# Tuning a helical minibinder against a polymer-forming cytoskeletal protein

Target, from a Planctomycetaceae bacterium (possibly one domain of the protein): MNSPLEICEERALLSGFAIYPQPAQVAVETPSKNEEVSVAGVPPADFSGTWKLATSEGLVNADIGQDGKKLEIVLNHDGTILPATGKVKGVTFKARIKTEILGYKVRGKIKSELTGPVTMVGNIVVTAQGAIPKIETPFTGVRV

Starting 71-residue binder: SKIRRIFEKHQKKFARKFARKVRELQRKYPDGSKEFLDEFFEEHEELRREFKEEFMREARKELRKSGDDDD

The predicted pose of the binder on its target:
Amino acid sequence: MNSPLEICEERALLSGFAIYPQPAQVAVETPSKNEEVSVAGVPPADFSGTWKLATSEGLVNADIGQDGKKLEIVLNHDGTILPATGKVKGVTFKARIKTEILGYKVRGKIKSELTGPVTMVGNIVVTAQGAIPKIETPFTGVRV
Amino acid sequence: SKIRRIFEKHQKKFARKFARKVRELQRKYPDGSKEFLDEFFEEHEELRREFKEEFMREARKELRKSGDDDD
Repeated sequence: MNSPLEICEERALLSGFAIYPQPAQVAVETPSKNEEVSVAGVPPADFSGTWKLATSEGLVNADIGQDGKKLEIVLNHDGTILPATGKVKGVTFKARIKTEILGYKVRGKIKSELTGPVTMVGNIVVTAQGAIPKIETPFTGVRV
Repeated sequence: SKIRRIFEKHQKKFARKFARKVRELQRKYPDGSKEFLDEFFEEHEELRREFKEEFMREARKELRKSGDDDD
């Protein structure tokens, strides 16, 4: 029984956001007191706009709305939509994905750093509870 | 599985190569010009093609080892 290579399909993660990894062990980070102290002279970087995130699996569209330090992000890869929310600290942001697709709870994290006026680099990590391992997808983004 | 590890290896290689290329493009086109964007997408497409070819080649080799390496 030498089934050819059907096994590979489940790995195309950015293309297969509807897949299940390990329940993310949430770093349950209460904001530390240091993080509550806003640095008054350092405005948050501007991540707002429409971004194309270049990955090995293709381009992921990211629409980012920003209100001060708060981000609302809508990722779209091949029709799979993943909303995320997050916060900007300096030139970086962290965001969380928490949604449900086809009955599976999908959780994930996005971390990114601005590397130029229209570029950023980062990682998207996605898990779906119950069966598919955590999948990390590095990206380089450009604001269009 | 071994196929998953092969995929992740090539994915990391792709990401490192492309990030390096983008840094070169940023130096060449510091204003984020149309030329920067054009080359950004051209390089992405080219490196993605390399990633796919290299991953599939290694993955096919691995699957042959598990099934019929006696030949």

The binder's two helices lay across target strands carrying K52, A54, L59, T119, P138, T140 and V142, beside the target's T55–G58 loop. All structures and binding effects here were computed, and none was measured. Each step mutated the working design, meaning the best one so far.

## The strand face and its edges

Step 1 was F40N. Predicted verdict: an impaired binder. Binder F40, in helix 2, had covered target A54, T140 and V142, and with asparagine no reliable bound arrangement emerged. A small polar amide probably could not replace the ring on this largely nonpolar patch.

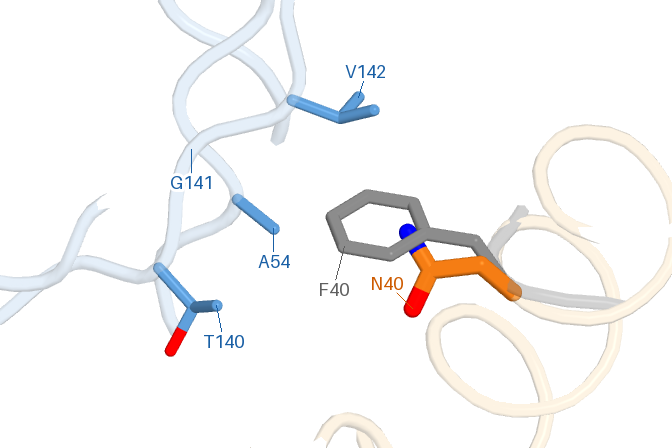
F40N overlaid on the earlier pose, with the old side chain gray, the new one orange, and target A54, T140 and V142 blue. The close-ups each come from a single predicted structure, whose polar contacts are dashed; only those that persist from model to model count as bonds in the text.

Step 2 was F7Y/Q11M in helix 1. The short version: far better predicted binding. Binder F7 had rested against target E57, whereas tyrosine hydrogen-bonded to it. M11 gave up glutamine's hydrogen bond to target S56 but stayed against P138, a natural partner for a nonpolar chain. The binder shifted, and its F36 reached target V142. Neither mutation could be credited alone, and both entered the working design.

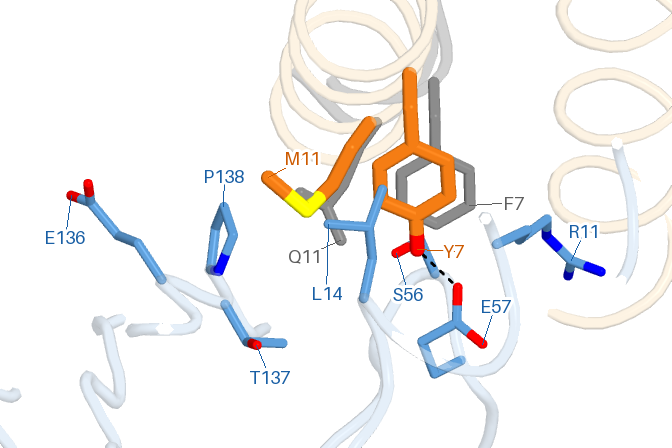
F7Y/Q11M near target S56, E57 and P138.

Step 3, D31E, had a favorable predicted effect and was kept. In the binder's connecting loop, D31 had made no lasting contact. As the pose moved, E31 settled against target G116, P117 and T119, hydrogen-bonding to T119 and the V118 backbone. The extra methylene probably supplied the reach. Binder Q26 and F36 lost packing against target T119 and V142, respectively.

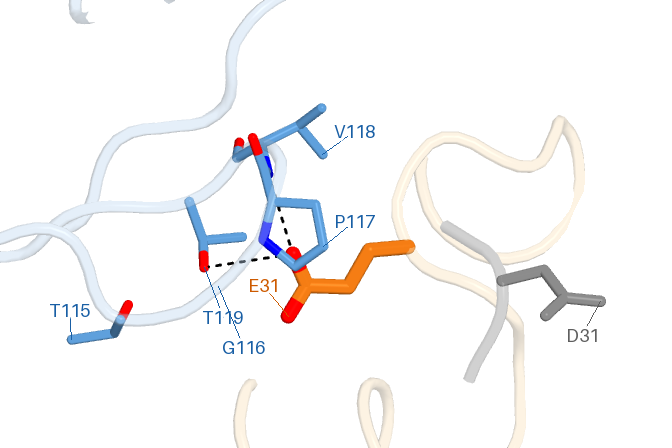
D31E beside target G116–T119, with the old binder overlaid on the new pose.

Step 4 was F41I/M56Y in helix 2. My reading of the prediction is that binding stayed about the same, so neither was kept. Binder F41 had touched target K52, L59 and V142, while isoleucine retained only K52. Binder M56 had leaned on target P4, while tyrosine merely grazed N2. Elsewhere, binder Y7 gained a hydrogen bond to target S56, M11 reached target I135 and T137, and E31 lost target T119. Gains and losses may have cancelled.

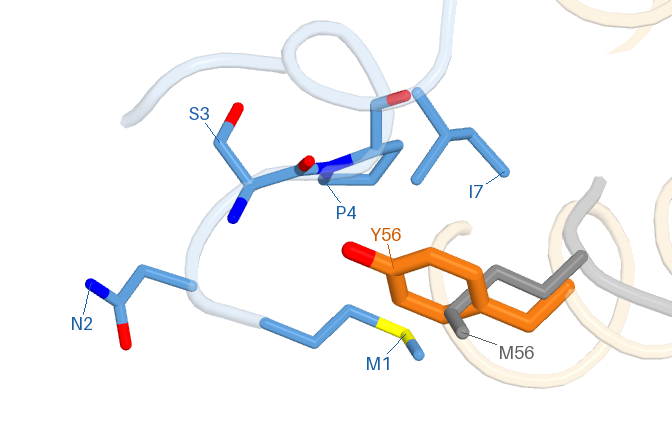
M56Y near target N2 and P4.

## Around the target's S56 loop and P138

Step 5 was R48F/K52L in binder helix 2. Predicted verdict: a severely impaired binder, with no dependable pose. R48 had lain along target S56–G58 and hydrogen-bonded to the S56 backbone, which a phenyl ring cannot do. Binder K52 had no stable contact, so I suspect the arginine's loss, though it was not isolated.

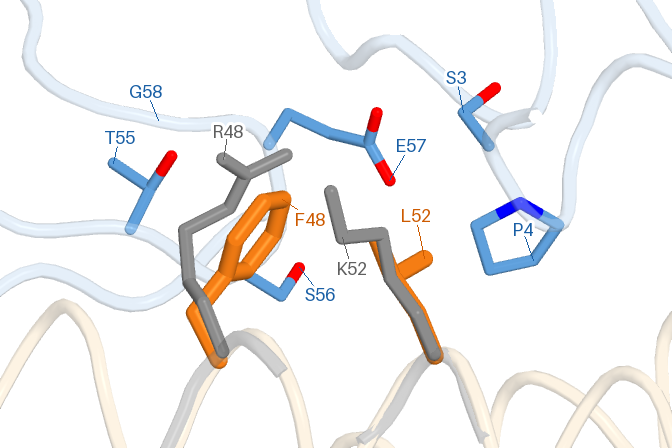
R48F/K52L overlaid on the earlier pose near target P4 and T55–G58.

Step 6 was F41M/R48Y. In short, predicted binding was far worse, and the binder could not be placed with confidence. The pair removed both the ring on target K52, L59 and V142 and the arginine on the S56 loop. Losing R48 was the common thread with step 5, but F41M may have contributed.

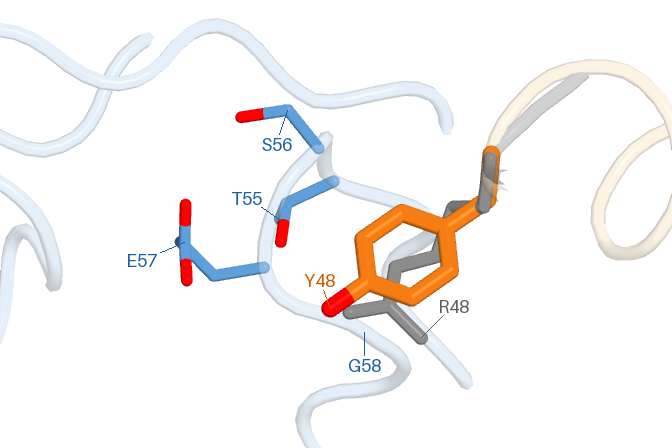
R48Y overlaid on the earlier pose beside target T55–G58.

Step 7, K12Y, had a favorable computed effect and joined the working design. The helix 1 lysine had lacked a steady partner. Tyrosine lay against target P138 and hydrogen-bonded to E136, plausibly because a ring suits proline and a hydroxyl suits a carboxylate. Binder Y7 and A59 also reached target I7 and P4, and binder Q26 bonded to the target's T115 backbone, while E31 lost packing on target T119.

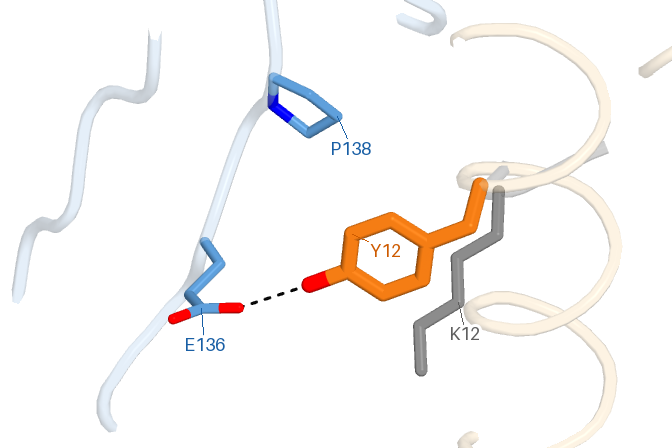
K12Y with target E136 and P138.

## Target V142 and the P117 loop

Step 8 was F41W. Going by the prediction, it weakened binding. Tryptophan kept phenylalanine's contacts with target K52, L59 and V142 and added V144, so the contacts did not explain the loss. F41 stayed.

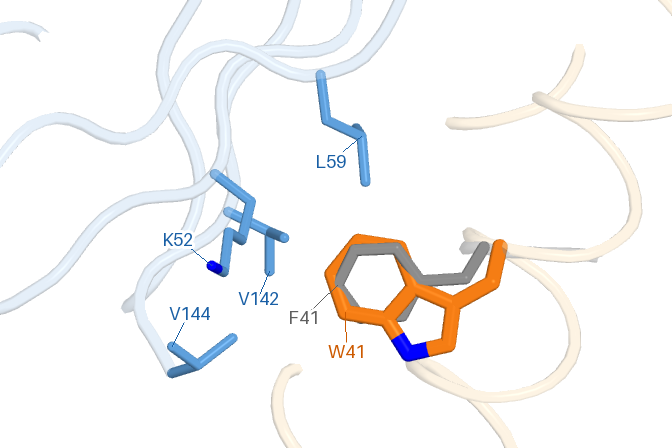
F41W against target K52, L59, V142 and V144.

Step 9 was F36I, early in helix 2. Computed verdict: a poorer binder. Phenylalanine had spanned target T119 and V142, but isoleucine held only V142. Binder V22 and Q26 picked up nearby contacts, yet E31 lost target G116, P117 and V118. The ring may have helped position the binder's loop.

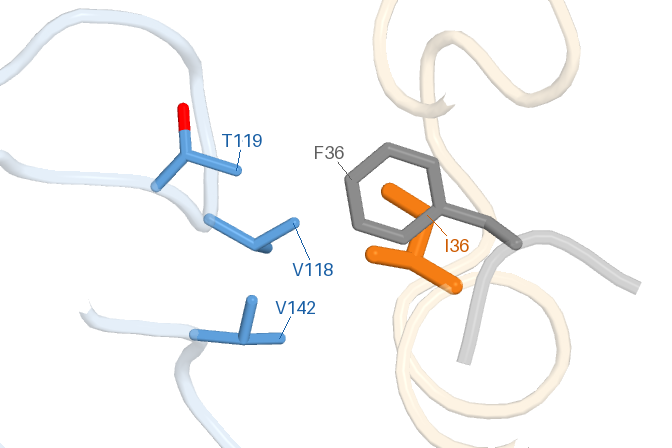
F36I near target V118, T119 and V142.

Step 10 was E31L. The short version: worse predicted binding. Leucine still touched target P117 but lost G116 and the V118 backbone hydrogen bond. The pose shifted, separating binder Y7 from target I7 and R11, and binder Q26 from target T115. Together with step 3, this suggested that the position needed both length and a hydrogen-bond acceptor.

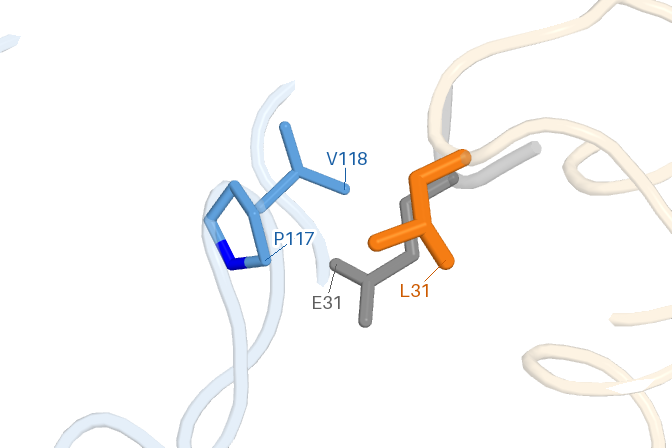
E31L beside target P117 and V118, with the old binder overlaid on the new pose.

## The target's N-terminal region and the neighboring strands

Step 11, F55Y, had essentially no predicted effect and was not kept. In helix 2, binder F55 had contacted target P4 and I7, while tyrosine retained only P4. The hydroxyl seemed tolerated but found no hydrogen-bond partner on the target.

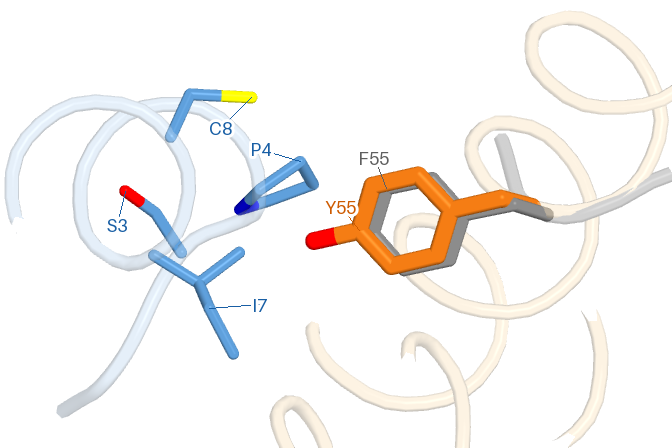
F55Y near target P4 and I7.

Step 12 was S1K. My reading of the prediction is that it greatly weakened binding. The binder's first residue had only brushed target M1 and N2, and lysine made no persistent contact. The binder moved, its I3 losing target I7 and its Y7 losing target I7 and R11. Serine's faint contacts hardly explained so large an effect.

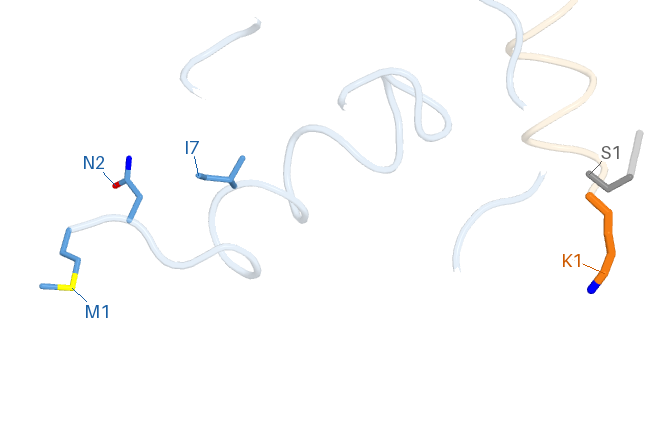
S1K near target M1, N2 and I7.

Step 13 was Y7W. Predicted verdict: an impaired binder. Tyrosine had nestled against target I7 and R11 and hydrogen-bonded to S56 and E57. Tryptophan instead touched target S15, A18 and E57, making neither bond. Binder Y12 also lost target E136 and P138, although E31 regained target T119. The larger ring probably could not reproduce tyrosine's geometry.

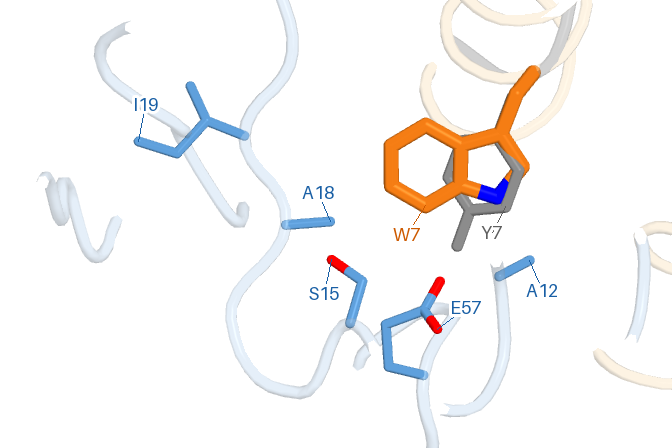
Y7W near target S15, A18 and E57, with the old binder overlaid on the new pose.

Step 14 was E31D/F40L. In brief, computed binding was far worse, and no trustworthy pose emerged. Aspartate undid the extension that had reached the target's V118 backbone, while leucine removed the ring covering target A54, T140, G141 and V142. Both plausibly hurt, in unknown proportions.

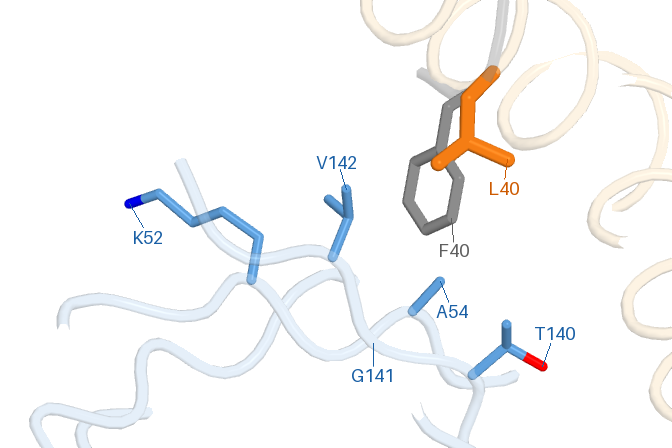
F40L overlaid on the earlier pose above target A54 and T140–V142.

Step 15, F41W/L63F, had a strongly unfavorable predicted effect. W41 again added target V144 to phenylalanine's contacts. Late in helix 2, binder L63 had touched target P4, but F63 found no regular partner. Binder I3 and Y7 lost target I7, and F55 lost target P4. Since F41W alone had cost less, L63F probably added damage, perhaps through its bulk.

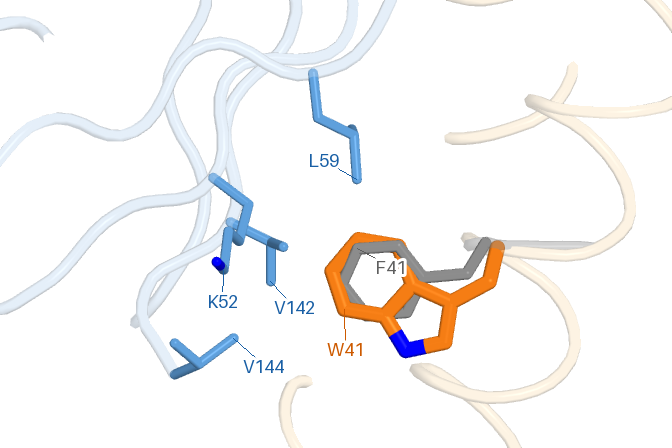
F41W near target K52, L59, V142 and V144, with the old binder overlaid on the new pose.

Step 16 was Y7L/F55Q. Judging by the prediction, it weakened binding sharply. Binder Y7 had engaged target I7, R11, S56 and E57, and F55 had covered target P4 and I7. Neither replacement held a contact. The pose shifted, and despite some new strand contacts, binder I3 lost target I7 and F51 lost target S56. Removing both rings likely loosened this end of the interface, though their shares could not be separated.

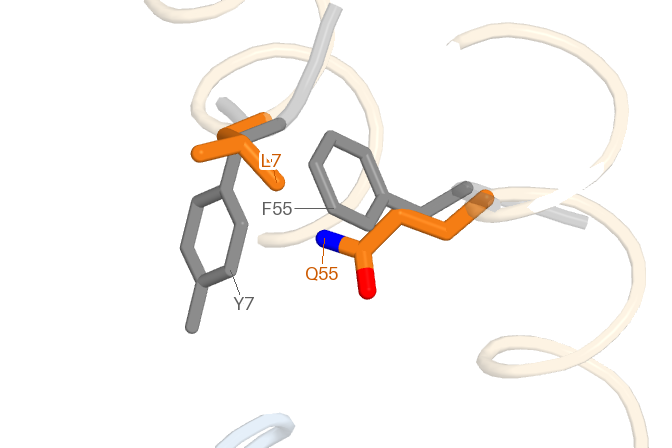
Y7L/F55Q with the old binder overlaid on the new pose and no target residue close enough to draw.

## The whole interface

The best design carried F7Y/Q11M/K12Y/D31E. It was predicted to bind far better than the start, with a confidently modelled interface.

Final sequence: SKIRRIYEKHMYKFARKFARKVRELQRKYPEGSKEFLDEFFEEHEELRREFKEEFMREARKELRKSGDDDD

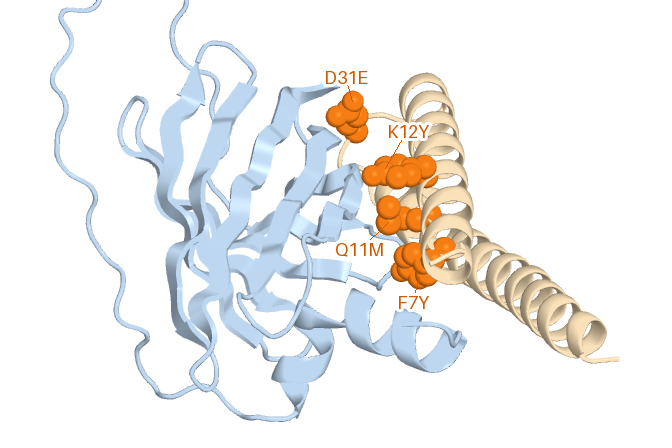
The final complex, with the target pale blue, the binder pale orange and the mutated side chains as orange spheres.

The predictions favored phenylalanines at binder positions 36, 40 and 41, covering the target strands around A54, T119 and V142. At the edges, they favored side chains that both packed and hydrogen-bonded: Y7 at target S56 and E57, Y12 at target E136 and P138, and E31 at the target's G116–V118 turn. The best design also placed M11 on target P138, R48 along the S56 loop and L63 on target P4, although those positions were only mutated in pairs. Binder position 55 accepted phenylalanine or tyrosine.

The predictions argued against tryptophan at binder positions 7 or 41, a smaller side chain at 36 or 40, a shorter or nonpolar one at 31, lysine at 1 and, less directly, an aromatic ring at 48 or 63.